Scientist: The target is a nucleotide modification associated domain-containing protein: MDKINAEAMQKVYDENFQTFLKKNADYGSSFEESLEQFGEVAGIVRISDKYQRLVNLTKNKNQVLESKSDTLKDMANYCLMLAVWLEGKNG

The starting minibinder is: SRELRRRIEELERRDPEAFAAFERFLIDFSIAFSAANPSVPLSGAENAELNRLQIQQAERFLREWEARQ

Computed backbone of the complex, before any changes:
């Protein structure tokens, strides 16, 4: 039985979409404000920061697997939000 | 502000090496901030504070670069 399957992937996509909706509803999207100020660099900065956190968690054998999964999901949302911003050619 | 964005775009166009340094500086700052604030994802308040601090750091970097132009 494959652990990476359509149901598991759909669950993560649904969870990440809810996280996105919550962030926008609560604080007016600080990330979009950052994109307004910095352009694409704001996205690269957030993605790079999540990547480095993952690297640090991998070096620490005692880190909980859930922490790595959370970091990856957070990074994925930043990647998607940056992609949306770039396709909209906002400025 | 739109002026900050314009200044960053000018840096990238005119001085790609300085732009790479600028990008590295902001990345390093974000990493340090995230290490001090381990929430995943960061709260809205933490995100707003990071944005505010990054604006201050960016303005300092740009002023120094612009003084050399």
């Amino acid at each position: 039985m494959d652990k990476i399957n359509a149901e598991a992937m759909q669950k993560v996509y649904d969870e990440n979409f809810q996280t996105f909706l919550k962030k926008n509803a609560d604080y007016g999207s600080s990330f979009e404000e950052s994109l307004e100020q910095f352009g694409e660099v704001a996205g690269i900065v957030r993605i790079s920061d999540k990547y480095q956190r993952l690297v640090n968690l991998t070096k620490n054998k005692n880190q909980v697997l859930e922490s790595k999964s959370d970091t990856l999901k957070d990074m994925a949302n930043y990647c998607l939000m940056l992609a949306v911003w770039l396709e909209g050619k906002n400025g | 502000s739109r002026e900050l964005r314009r200044r960053i775009e000018e840096l990238e166009r005119r001085d790609p090496e300085a732009f790479a340094a600028f990008e590295r500086f902001l990345i390093d700052f974000s990493i340090a901030f995230s290490a001090a604030n381990p929430s995943v994802p960061l709260s809205g308040a933490e995100n707003a504070e990071l944005n505010r601090l990054q604006i201050q750091q960016a303005e300092r970097f740009l002023r120094e670069w612009e003084a050399r132009q």

Colleague: All structures and binding effects here are computed, not measured, and may be mistaken.

Scientist: Are L4M and I8D likely to make the binder stickier?

Colleague: No, likely less sticky, so the starting design remains the current lead. In the first helix, L4 grazes target Q37 and I8 rests against target F38. The mutant cannot be placed reliably. Aspartate beside that aromatic ring may be costly, though the mutations aren't separated.

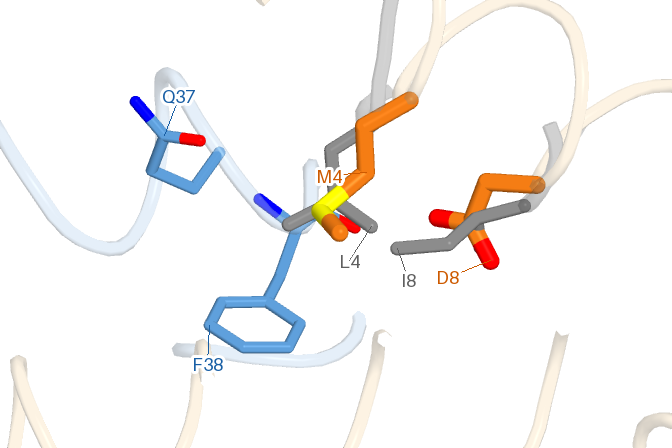
L4M and I8D overlaid on the earlier pose near target Q37 and F38, with old side chains gray, new ones orange and target residues blue. Here and below, any dashes link polar atoms that lie close in one sampled model; the text goes by what most predictions agree on, which may be fewer bonds.

Scientist: I wonder whether I31T weakens binding.

Colleague: Yes, predicted binding is weaker. I31, in the second helix, lies against target D49 and Q52. Smaller, more polar threonine may cover them less well, but its pose is uncertain.

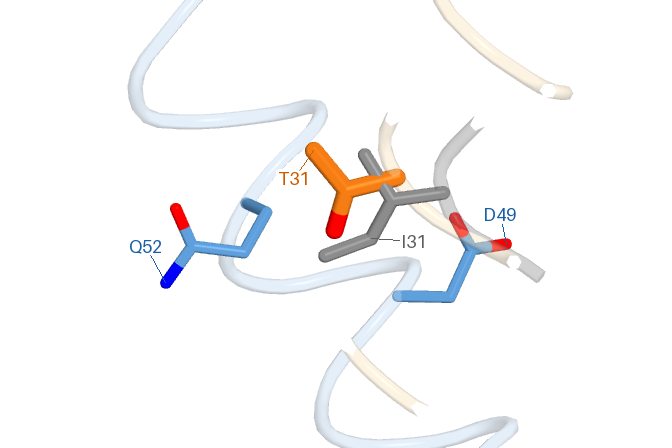
I31T beside target D49 and Q52.

Scientist: Does it bind better with I31T and G44D together?

Colleague: No, it's predicted to be worse, again without a dependable pose. G44, in the third helix, just brushes target Y27. Since I31T already loses alone, aspartate's own effect is unclear.

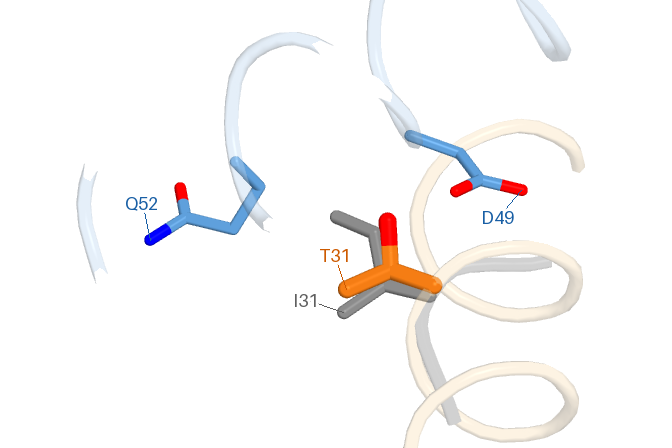
I31T overlaid on the earlier pose, beside target D49 and Q52.

Scientist: Would G44R with Q54Y be stickier?

Colleague: No, likely less sticky. Both third-helix positions touch the target only lightly, G44 at Y27 and Q54 at F38 and V45. Bulkier residues might crowd these spots, but the mutant's placement is too doubtful to tell.

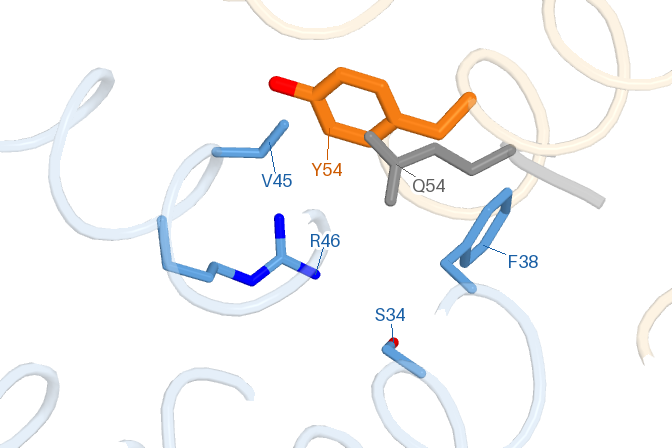
Q54Y near target S34, F38, V45 and R46.

Scientist: Do L50Q and N51Y make a weaker binder?

Colleague: Yes, weaker in the prediction, with no trustworthy pose. In the third helix, L50 leans on target R46 and N51 on target S34. Glutamine gives up a nonpolar surface and tyrosine adds bulk; either could matter.

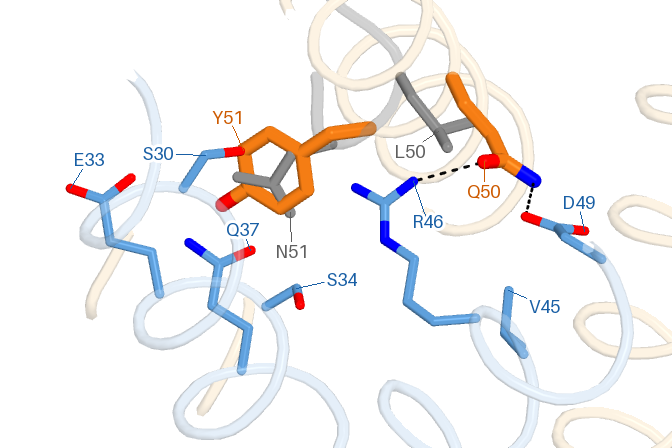
L50Q and N51Y amid target S30, E33, S34, Q37, V45, R46 and D49.

Scientist: Does P38F improve binding?

Colleague: No, computed binding is worse, and the pose is unresolved. Binder P38 sits in the loop between the second and third helices, skimming target R53. Proline's rigidity may help shape that loop.

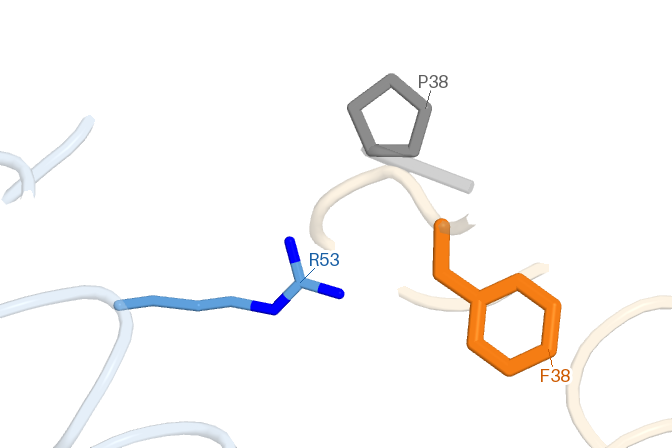
P38F beside target R53.

Scientist: Is N51L likely to be stickier?

Colleague: Yes, likely far stickier, and it becomes the current lead. Leucine keeps the contact with target S34 and also reaches E33. Elsewhere, binder L4 settles against target F38, while binder F19 loses target V41. Leucine probably suits both the helix and the carbon portions of those target side chains better than asparagine does.

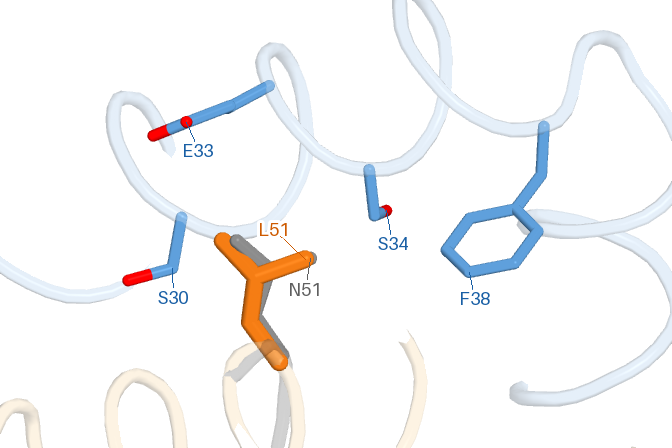
N51L among target S30, E33, S34 and F38.

Scientist: On that lead, do E46Q and Q56E weaken binding?

Colleague: Not weaker; predicted stronger, in fact, so both carry forward. Neither third-helix position steadily touches the target before or after, so contacts don't explain the gain.

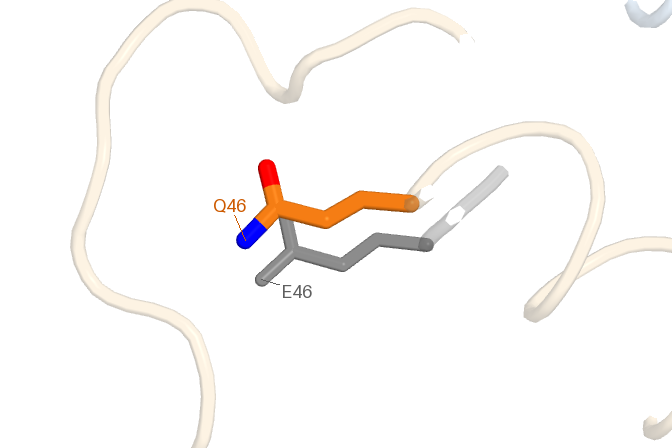
E46Q, with no target residue close enough to draw.

Scientist: Does it bind better with S30L and L42I?

Colleague: No, far worse in the prediction, and its placement is uncertain. Binder S30, in the second helix, hydrogen-bonds to target D49, which leucine's side chain cannot do. That seems the likelier cause, though loop residue L42, which grazes target K23, R46 and K50, changes too.

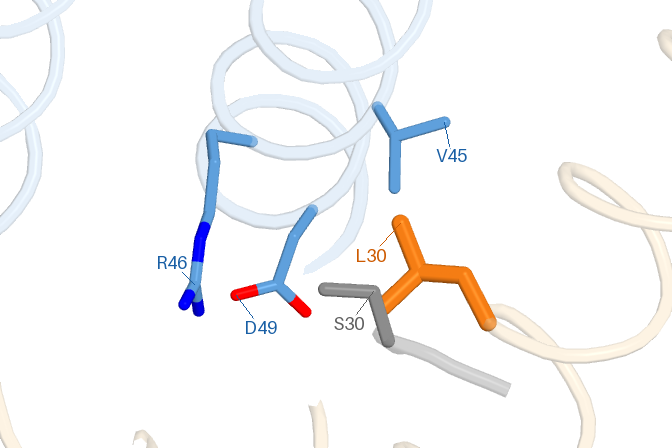
S30L near target V45, R46 and D49.

Scientist: Are R2H and A58P likely to add stickiness?

Colleague: No, the mutant is likely far less sticky and has no reliable pose. R2, near the binder's beginning, forms a salt bridge with target E36, and A58 nestles against target F38. Histidine is shorter and mostly uncharged, while proline could disrupt the third helix. Either might be responsible.

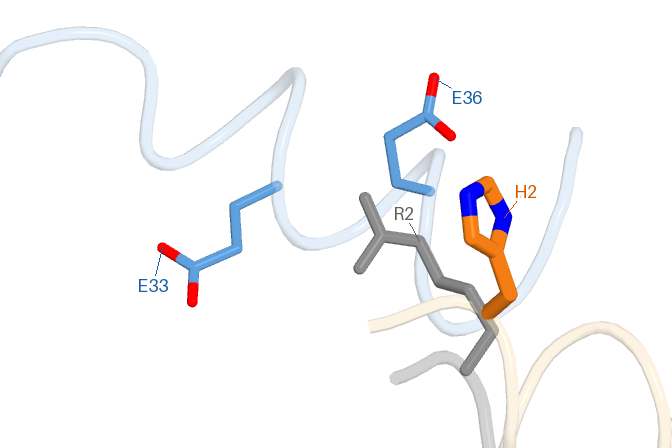
R2H near target E33 and E36.

Scientist: Could you tell me whether E23V with Q57N binds more weakly?

Colleague: It's predicted stronger, actually, and becomes the current lead. Second-helix position 23 keeps its contact with target V41, a nonpolar partner that plausibly prefers valine to glutamate. Binder F19 regains V41, while binder F22 loses target F38. Position 57 has no steady target contact either way, but its contribution can't be excluded.

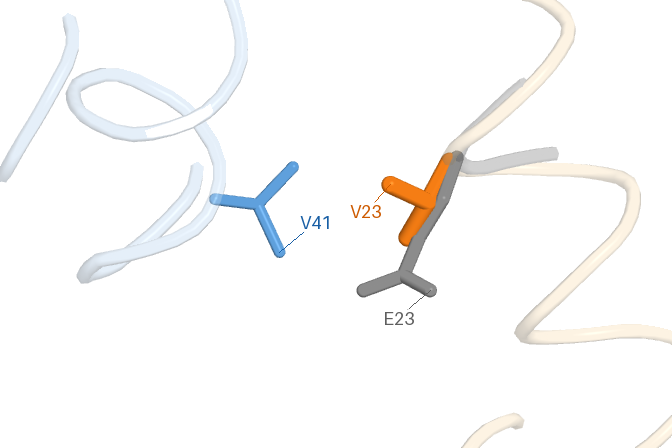
E23V beside target V41.

Scientist: Is binding better with A45E and L50D?

Colleague: No, predicted binding is far worse, with no convincing pose. In the third helix, A45 meets target Y27 and L50 lies along target R46. Aspartate might seem to suit arginine, but leucine's nonpolar contact may matter more than opposite charge.

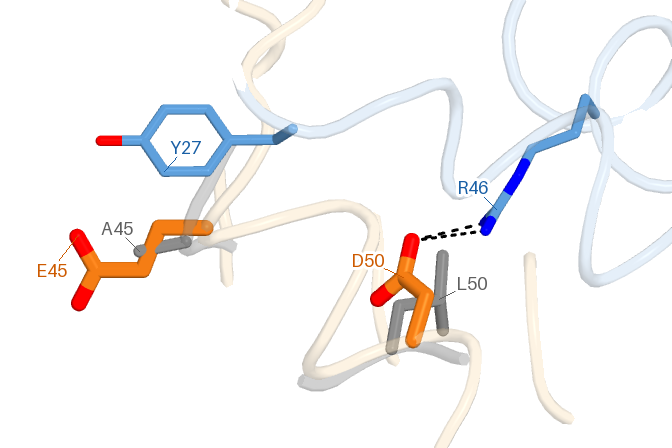
A45E and L50D near target Y27 and R46.

Scientist: Would S39W and L51Y make it stickier?

Colleague: No, likely far less sticky. Loop residue S39 only brushes target R53, whereas tryptophan reaches target L57. Tyrosine keeps target E33 and S34 and adds Q37 and F38. The wider contact doesn't explain the loss, though either ring might strain the fit.

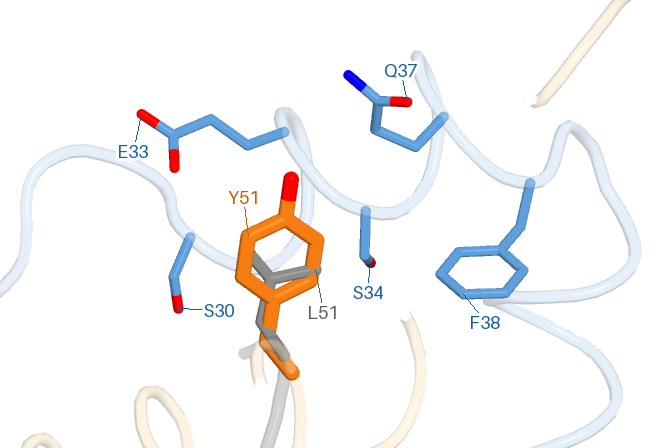
L51Y among target S30, E33, S34, Q37 and F38.

Scientist: I wonder if A32E with A45E is weaker.

Colleague: Not weaker, just about equivalent in the prediction, so the lead stays. Second-helix position 32 has no steady target contact with either residue, and E45 gives up alanine's contact with target Y27. That apparent tolerance points to L50D as the trouble in the earlier pair.

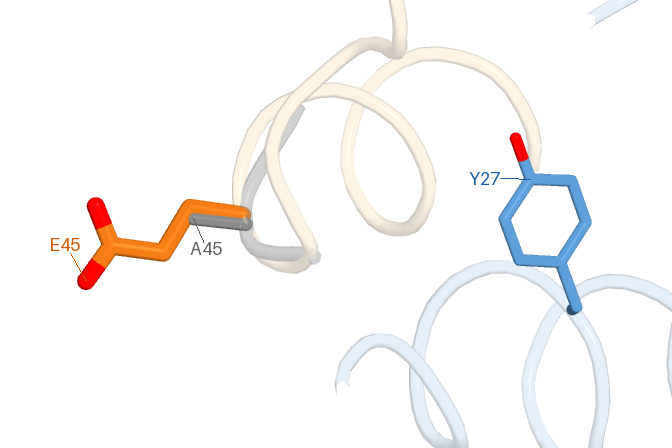
A45E near target Y27.

Scientist: Does it bind better with I31V and I55A?

Colleague: No, it's computed to be worse. Valine still meets target D49 and Q52, but alanine hardly reaches target Q37 and F38, which I55 covers from the third helix. Binder Q54 also loses F38, although binder L26 gains target V45. Thinner coverage of F38 is a plausible cause.

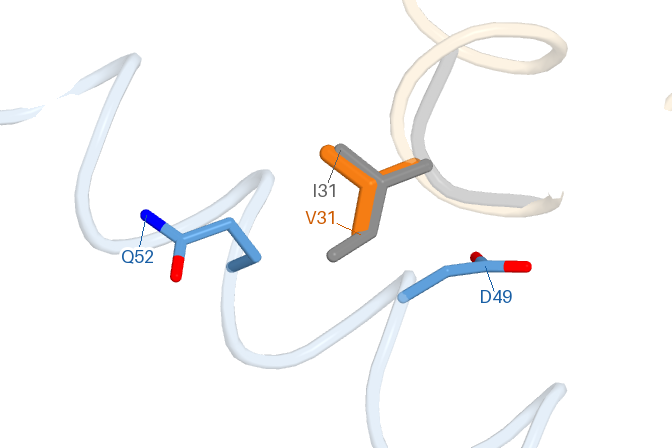
I31V beside target D49 and Q52.

Scientist: Are L51M and I55E likely to be stickier?

Colleague: No, likely far less sticky. Methionine keeps target E33 but loses S34. Glutamate still touches target Q37 and F38, even hydrogen-bonding to Q37, while binder Q54 loses F38. The new bond may not repay placing a charge against the ring, though methionine could share the blame.

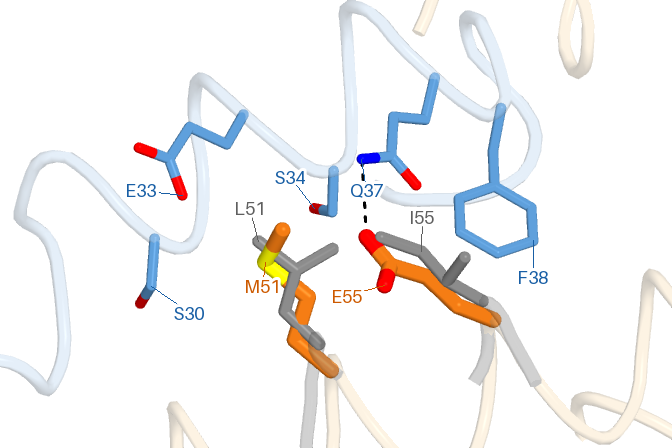
L51M and I55E amid target S30, E33, S34, Q37 and F38.

Scientist: Which design is best overall?

Colleague: The one carrying E23V, E46Q, N51L, Q56E and Q57N. It's predicted to bind far better than the start, with a confidently modelled interface: SRELRRRIEELERRDPEAFAAFVRFLIDFSIAFSAANPSVPLSGAQNAELLRLQIENAERFLREWEARQ

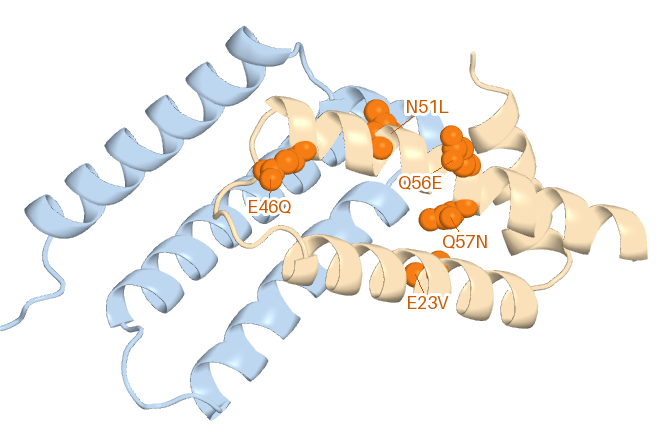
The final complex, with the target pale blue, the binder pale orange and changed side chains as orange spheres.

Scientist: So what does this target want from a binder?

Colleague: The predictions favor nonpolar cover for target F38, supplied by binder L4, I8, L26, I55 and A58, with Q54 alongside. Binder F19 and V23 cover target V41, and I27 meets V45 and S48. The clearest single gain is leucine at 51, against target E33 and S34.

Even beside charged residues, hydrophobic side chains seem favored: I31 by target D49, L50 along R46, and loop residue V40 against R53, D70 and D74. Short polar residues supply hydrogen bonds, binder S30 to target D49 and N47 to R46. Proline appears worth keeping at 38.

The predictions argue against threonine at 31 and phenylalanine at 38. More tentatively, since these come from paired mutations, avoid acidic residues at 8, 50 and 55, alanine at 55, tyrosine at 51, proline at 58, and losing the polar contacts of binder R2 or S30.